Target, a bacterial DUF3859 domain-containing protein: MAKKKPDVSMHSHGLYDGWDRESKDLPNLVKITTEIETALDVEFGYILRIRNARNSKITFRIEHPPFKGPGGGIAPPFVGELYVKTNDFRFFLGDTIWAPVEDKRGEWRLITWLDGEKVADKTLTMV
Starting binder, a nanobody numbered sequentially along its chain: QVQLVESGGGLVQPGRSLRLSCAASGYSLEFFDVAWYRQAPGKQRELVASIYVSGSTDYADSVKGRFTISRDNGKNTVYLQMNSLKPEDTAVYYCNVPGTGYWGQGTQVTVSS

Folding the sequences together gives this model.
């Protein structure tokens, strides 16, 4: 009984519509781009399509410009992990710009691993 | 793909307390950084508190000493304990998992006499 191999592809990247506060759906792509204007409430990132990998572990890291956390020290990279829920799974990694806007400008490197194997490593520039 | 549900908001008098909850279904919050934001009418959304996977916490100056963020992994819930509430704390409060784009619908907190 052969299992299908996991398959990961980048479905989209760039600028997304981040205004749906009540939805558990993925954000809608507005524009494929690696350069996004830095403005309040702009949502950016990528969506991966992950097939044949139910119960595999996703880990991620976002390396961001050295902006401050709420208490004024330099915020650490964003990290997290979750499990793939279905054999045709879509995963958004990204963020939405908050105030102050200026210290969010720069390079954001979005990295995703599946069971320890790097499957995406994309840099988006907030200009 | 992920659902966050905020609860615990309400109308209270200045000086009183509220405890907000952020509950998740479909995944374990213990493996994520979690943040509370708030947005008052006509104002920009602001970050008020964070709890990191490490267990470290961080607070905006406007709430430091009055608000406490905490995590109960047994209940898969992150809390925001808000003491000594002021009219300036009136806002919709949202929890968010940074880096995922997941937001709840928010819970209204109104502080007035």

Every structure and every effect on binding described here was computed by a structure prediction model, not measured in a laboratory.

## Round 1: serine in place of Asp58

The starting design was the first reference, the best design so far against which each mutation was judged. Asp58 sits in CDR2, where it lay against the target's Pro70 and its side chain hydrogen-bonded to the backbone of the target's Gly71. The mutation put serine in place of Asp58.

Scoring of this mutation against the target placed it level with the reference in predicted binding, so Asp58 was kept. Ser58 still rested on Pro70 but lost the hydrogen bond to Gly71, while the binder's Tyr27 came to lie on the target's Leu82. The small, polar serine probably fits this spot as comfortably as aspartate does, even without that bond.

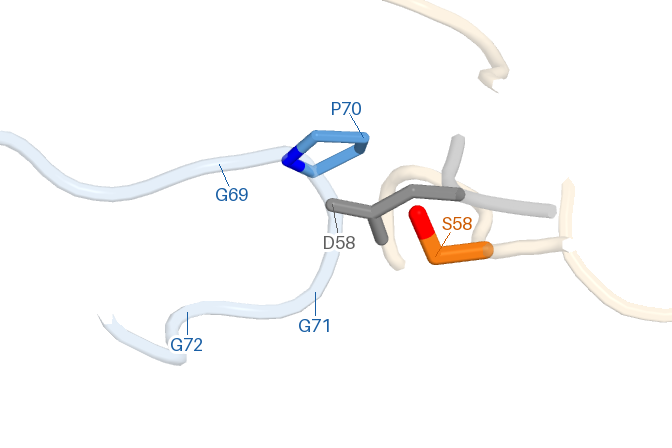
Serine in place of Asp58, with the old side chain in gray, the new one in orange and target residues Gly69, Pro70, Gly71 and Gly72 in blue. In every panel, a dashed line is a polar contact in that particular model; a bond that most other predictions lack is treated as absent in the text.

## Round 2: asparagine in place of Phe31

Phe31, in CDR1, rested its aromatic ring against the target's Glu81, an acidic residue. The mutation put asparagine in place of Phe31.

It seemed that the asparagine variant would bind the target more strongly than the reference, by prediction, and it became the new reference. Asn31 still lay against Glu81. Elsewhere, Tyr27 met Leu82, and the backbone of the binder's Gly99 gained a hydrogen bond to the target's Asp95. A likely reason is polarity: an amide suits a charged, water-loving neighbor better than a greasy ring does.

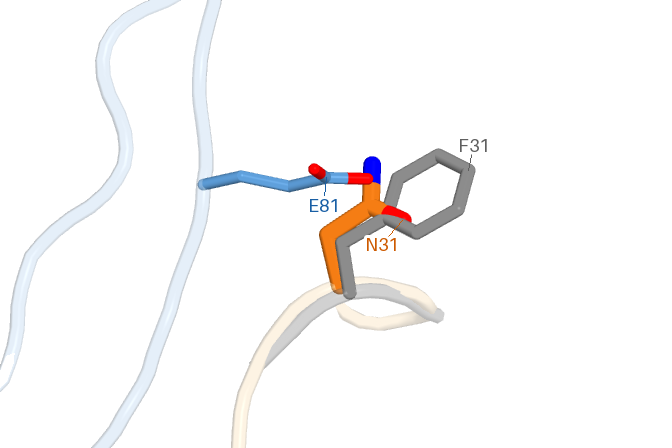
Asparagine in place of Phe31, beside the target's Glu81.

## Round 3: phenylalanine in place of Tyr102

Tyr102, in CDR3, stacked its side chain against the target's Trp19. The mutation, phenylalanine in place of Tyr102, removed only a hydroxyl group.

Predicted binding to the target was essentially unaffected by it, and Tyr102 stayed. Phe102 kept the contact with Trp19. At the binder's first residue, the side chain of Gln1 exchanged a hydrogen bond to the backbone of the target's Phe92 for one to the backbone of Lys24. The aromatic ring was preserved, which may be why losing the hydroxyl mattered so little.

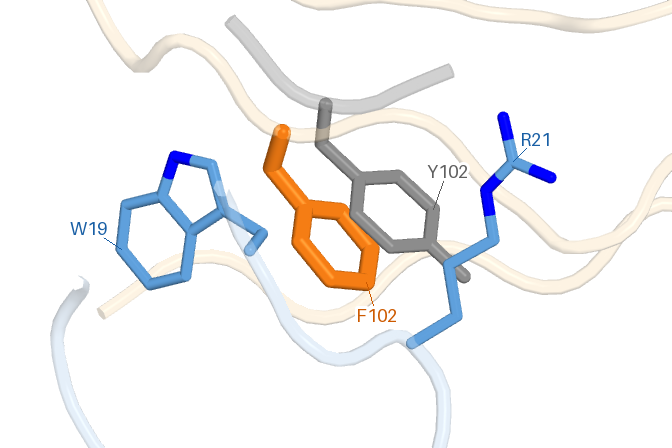
Phenylalanine in place of Tyr102, with the target's Trp19 and Arg21.

## Round 4: aspartate in place of Gly99

Gly99, in CDR3, has no side chain and worked through its backbone, which hydrogen-bonded to the backbone of the target's Gly94 and also to Asp95. The mutation put aspartate in place of Gly99.

Scoring of this mutation against the target placed it far below the reference in predicted binding, and Gly99 was retained. The model gave no reliable placement for the variant, so its new contacts cannot be described. One plausible reason is that there is little room here for a side chain. Aspartate's negative charge, close to the target's Asp95, could also have hurt, and this round alone cannot separate the two.

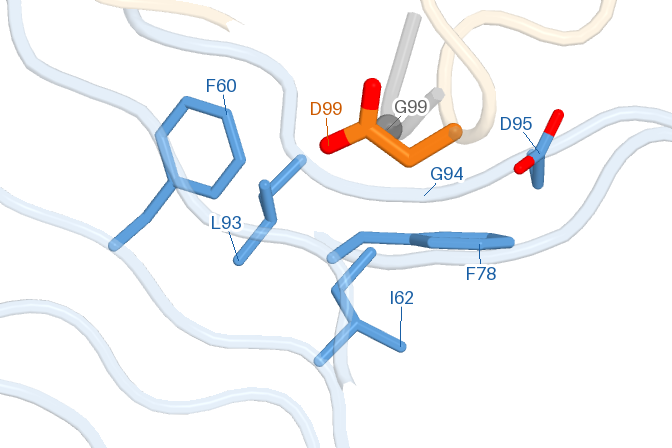
Aspartate in place of Gly99, laid onto the earlier design's pose, with target residues Phe60, Ile62, Phe78, Leu93, Gly94 and Asp95.

## Round 5: asparagine in place of Phe32

Phe32, next to Asn31 in CDR1, touched the target's Phe60, Gly80 and Glu81. The mutation put asparagine in place of Phe32.

It seemed that this variant would bind the target about as strongly as the reference, again by prediction, and Phe32 remained. Asn32 kept its contact with Gly80 and its side chain hydrogen-bonded to the backbone of Glu81, but it no longer reached Phe60. Tyr102 also left Trp19, while the side chain of Asp33 gained a hydrogen bond to the backbone of the target's Val79. With contacts both won and lost, a level result is understandable.

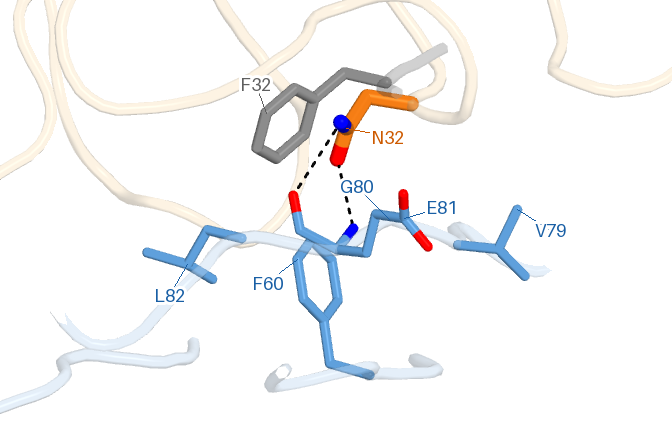
Asparagine in place of Phe32, with target residues Phe60, Val79, Gly80, Glu81 and Leu82.

## Round 6: glutamine in place of Gly99

This round returned to Gly99 and its backbone hydrogen bonds to the target's Gly94 and Asp95. The mutation put glutamine, which is longer than aspartate but uncharged, in its place.

Predicted binding to the target was greatly diminished by it, and the glycine stayed. Once more the model could not settle on a trustworthy pose. Because glutamine carries no charge, repulsion from Asp95 cannot be the explanation here; the bulk of a side chain is the likelier problem.

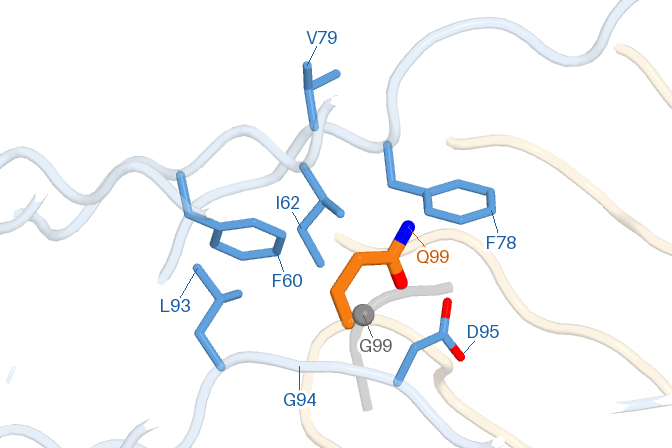
Glutamine in place of Gly99, with target residues Phe60, Ile62, Phe78, Val79, Leu93, Gly94 and Asp95.

## Round 7: asparagine in place of Gly99

The same glycine, with the same backbone bonds to Gly94 and Asp95, was next replaced by asparagine, which is close to aspartate in size but neutral.

Scoring of this mutation against the target placed it far below the reference in predicted binding, so Gly99 was kept. The pose was again too uncertain to read contacts from. Charged or neutral, shorter or longer, all three side chains tried here gave the same result, which suggests that this position has little space for one.

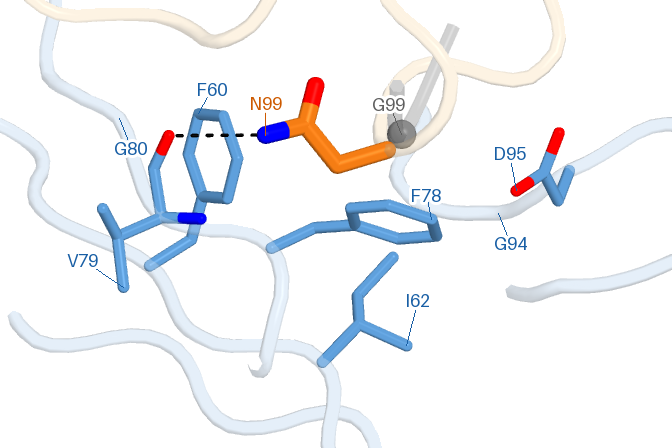
Asparagine in place of Gly99, with target residues Phe60, Ile62, Phe78, Val79, Gly80, Gly94 and Asp95.

## Round 8: lysine in place of Tyr102

Tyr102, in CDR3, still lay against the target's Trp19. The mutation exchanged its aromatic ring for the long, positively charged chain of lysine.

It seemed that the lysine variant would bind the target about as strongly as the reference, as far as the prediction could tell, and Tyr102 was kept. Lys102 gave up Trp19, and its side chain hydrogen-bonded to the backbone of the target's Ser23 instead. One contact was traded for another, which may explain the even result.

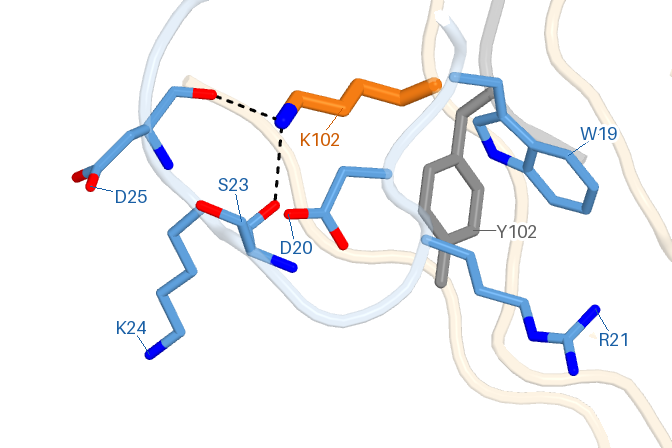
Lysine in place of Tyr102, with target residues Trp19, Asp20, Arg21, Ser23, Lys24 and Asp25.

## Round 9: glycine in place of Thr100

Thr100, in CDR3, hydrogen-bonded through its backbone to the target's Trp19. The mutation put glycine in place of Thr100.

Predicted binding to the target was diminished by it, and Thr100 stayed. Gly100 made only faint contact with the target's Phe92 and Gly94, and the neighboring Gly99 lost its bond to Asp95. Tyr102 moved from Trp19 to Asp25, while the binder's Arg45 came to rest on Trp19. Glycine is the most flexible residue, so the loop may have held its binding shape less firmly.

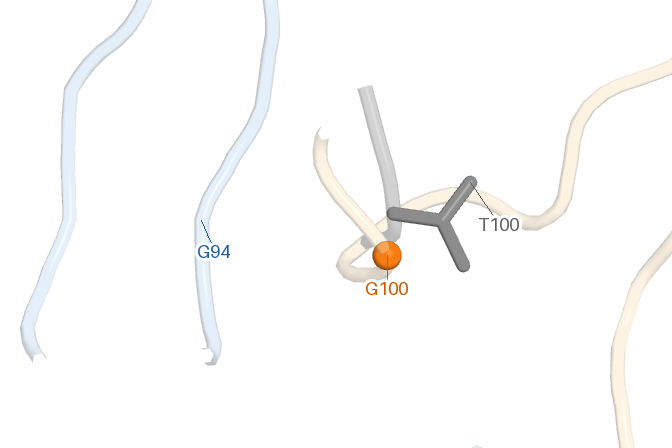
Glycine in place of Thr100, near the target's Gly94.

## Round 10: lysine in place of Ser50

Ser50, in CDR2, made slight contact with the target's Pro70. The mutation put lysine in place of Ser50.

Scoring of this mutation against the target placed it far below the reference in predicted binding, so serine was retained. No dependable pose emerged, and no new contacts can be given. A likely reason is that a positive charge is poorly matched to a nonpolar proline.

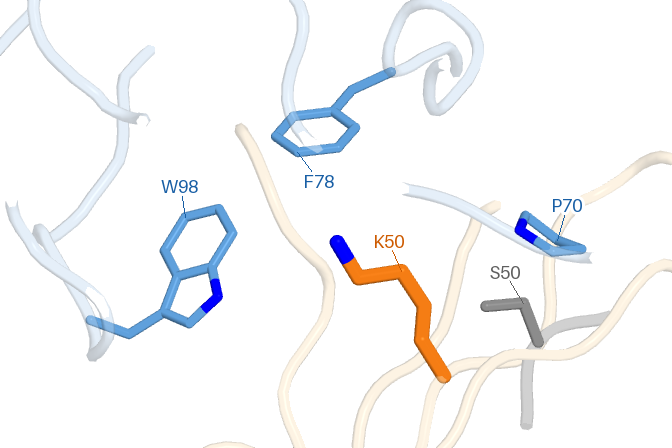
Lysine in place of Ser50, with target residues Pro70, Phe78 and Trp98.

## Round 11: glycine in place of Tyr52

Tyr52, also in CDR2, laid its aromatic side chain against the target's Pro76. The mutation put glycine in place of Tyr52, removing that side chain entirely.

It seemed that the glycine variant would bind the target far less strongly than the reference, by prediction, and Tyr52 was kept. The pose could not be trusted in detail. Aromatic rings and prolines often pair well, and glycine has nothing to offer in the ring's place.

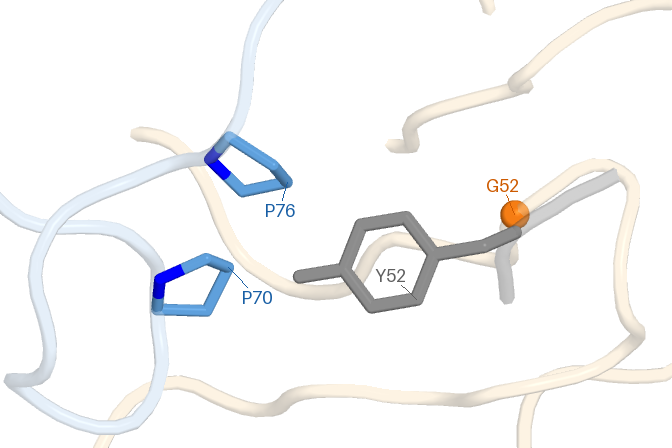
Glycine in place of Tyr52, with the target's Pro70 and Pro76.

## Round 12: methionine in place of Ser50

Ser50, lightly touching the target's Pro70, was replaced this time by methionine, which is long like lysine but uncharged.

Predicted binding to the target was essentially unaffected by it, and Ser50 stayed. Met50 lay more fully against Pro70, and the backbone of the binder's Gly101 gained a hydrogen bond to Trp19. Since this long side chain was tolerated, charge looks a better explanation than length for lysine's failure.

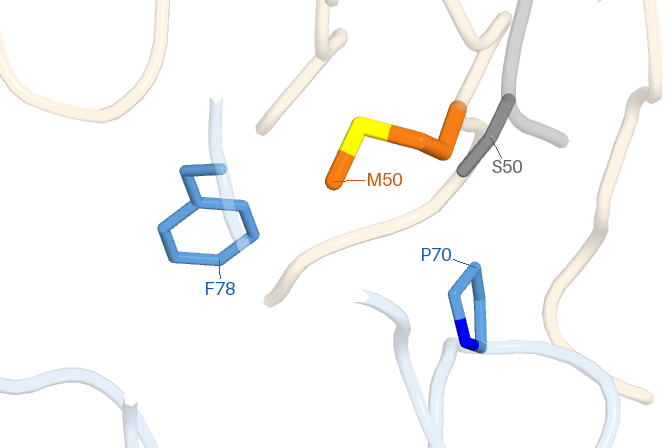
Methionine in place of Ser50, with the target's Pro70 and Phe78.

## Round 13: tyrosine in place of Phe32

Phe32, in CDR1, still touched the target's Phe60, Gly80 and Glu81. The mutation, tyrosine in place of Phe32, added a hydroxyl group to the ring.

Scoring of this mutation against the target placed it below the reference in predicted binding, and Phe32 remained. Tyr32 kept all three contacts and its side chain even gained a hydrogen bond to the backbone of Glu81. The contacts therefore do not explain the drop.

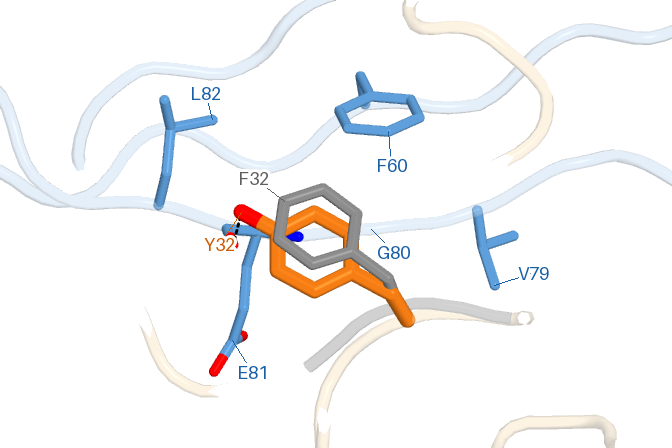
Tyrosine in place of Phe32, with target residues Phe60, Val79, Gly80, Glu81 and Leu82.

## Round 14: leucine in place of Phe32

At the same position, with the same three contacts in the reference, the mutation put leucine in place of Phe32.

It seemed that the leucine variant would bind the target more strongly than the reference, by prediction, and it became the new reference. Leu32 kept Phe60 and Gly80 but let go of Glu81. A side chain both compact and nonpolar may suit this spot best: tyrosine was bulkier, and asparagine was polar.

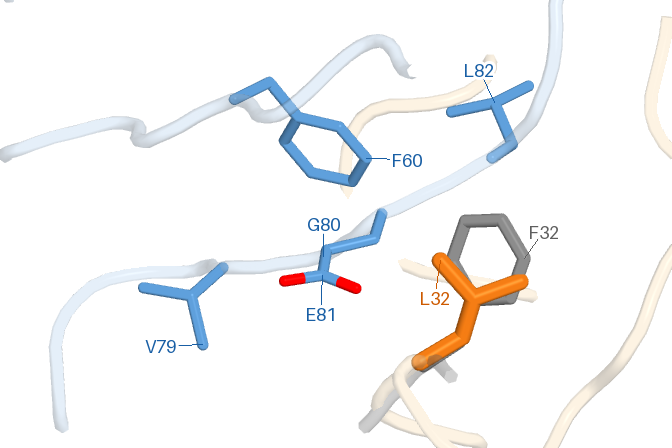
Leucine in place of Phe32, with target residues Phe60, Val79, Gly80, Glu81 and Leu82.

## Round 15: tyrosine in place of Gly26

Gly26, at the start of CDR1, only grazed the target's Lys85. The mutation put tyrosine in place of Gly26.

Predicted binding to the target was enhanced by it, and Tyr26 was carried forward in the new reference. Tyr26 itself touched Lys24 and Lys85 only lightly. Other changes accompanied it: Gln1 met Trp19, the backbone of Thr100 hydrogen-bonded to Trp19 and to the backbone of Gly94, and Arg45 was no longer close to the target's like-charged Arg21. The contacts do not show how tyrosine would have caused these changes.

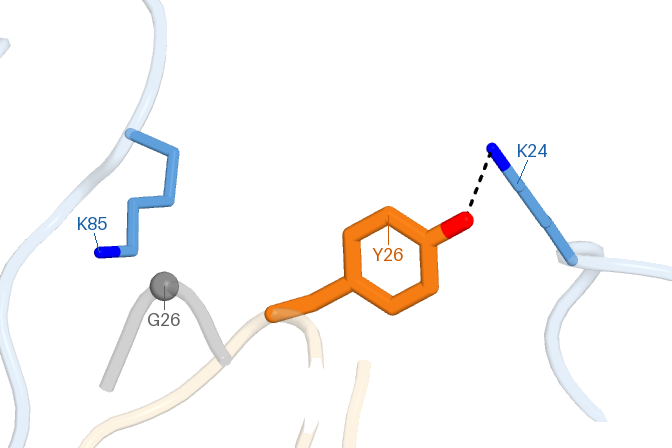
Tyrosine in place of Gly26, with the target's Lys24 and Lys85.

## Round 16: histidine in place of Asp58

Asp58, in CDR2, still rested on the target's Pro70 and hydrogen-bonded to the backbone of Gly71. The mutation put histidine in place of Asp58.

Scoring of this mutation against the target placed it far below the reference in predicted binding, and Asp58 was kept. His58 touched Lys68, Gly69 and Pro70, and its side chain hydrogen-bonded to the backbone of Gly69. Yet the whole binder shifted, and Gln1 lost both Trp19 and Leu26. Since small serine had been tolerated here, histidine's larger ring may have forced the shift.

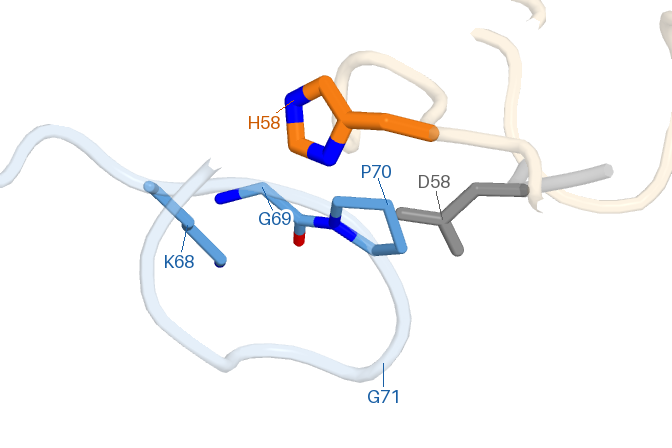
Histidine in place of Asp58, with target residues Lys68, Gly69, Pro70 and Gly71.

## Round 17: aspartate in place of Gly101

Gly101, in CDR3, hydrogen-bonded through its backbone to the target's Thr96. The mutation put aspartate in place of Gly101.

It seemed that this variant would bind the target far less strongly than the reference, by prediction, and Gly101 stayed. The model offered no reliable pose. The added side chain or its charge may be to blame; a single variant cannot say which.

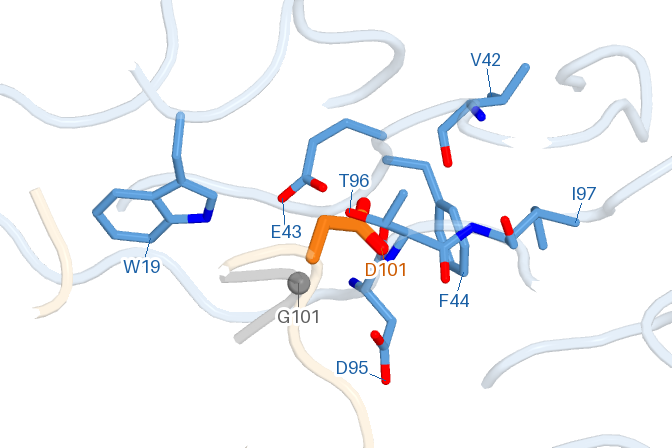
Aspartate in place of Gly101, laid onto the earlier design's pose, with target residues Trp19, Val42, Glu43, Phe44, Asp95, Thr96 and Ile97.

## The final design

The best design carried three mutations, Tyr26, Asn31 and Leu32, and was predicted to bind far more strongly than the starting one. The model was moderately confident in its interface, where Asn31 also hydrogen-bonded to Glu81.

Final binder: QVQLVESGGGLVQPGRSLRLSCAASYYSLENLDVAWYRQAPGKQRELVASIYVSGSTDYADSVKGRFTISRDNGKNTVYLQMNSLKPEDTAVYYCNVPGTGYWGQGTQVTVSS

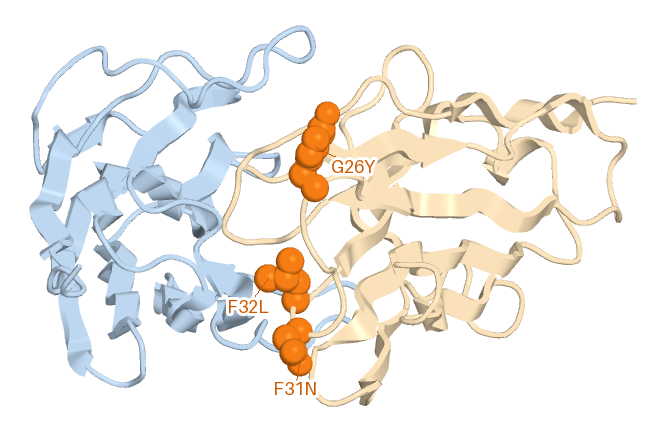
The whole final complex, with the target in pale blue, the binder in pale orange and the side chains that differ from the start as orange spheres.

## What this target wants from a binder

The predictions favored a CDR3 that meets the target's Gly94 to Thr96 stretch through its backbone. Position 99 should stay glycine, since every side chain tried there was heavily penalized. Glycine is also the safer choice at 101, though only aspartate was tested. At 100, threonine was preferred to glycine. Position 102 was forgiving: tyrosine, phenylalanine and lysine came out level.

In CDR1, a polar asparagine at 31 suited Glu81, and a compact, nonpolar leucine at 32 suited Phe60 and Gly80. Tyrosine at 26 helped for reasons that remain unclear.

CDR2 faces prolines. Position 52 should keep its tyrosine against Pro76, at least in preference to glycine. Position 50, near Pro70, accepted serine or methionine but not charged lysine. Position 58 accepted aspartate or serine, but not the bulkier histidine.

Above all, the predictions advise against adding side chains to the CDR3 glycines at 99 and 101, placing a positive charge against Pro70, or judging a mutation by its contact count alone: tyrosine at 32 and histidine at 58 both gained contacts and still fell behind.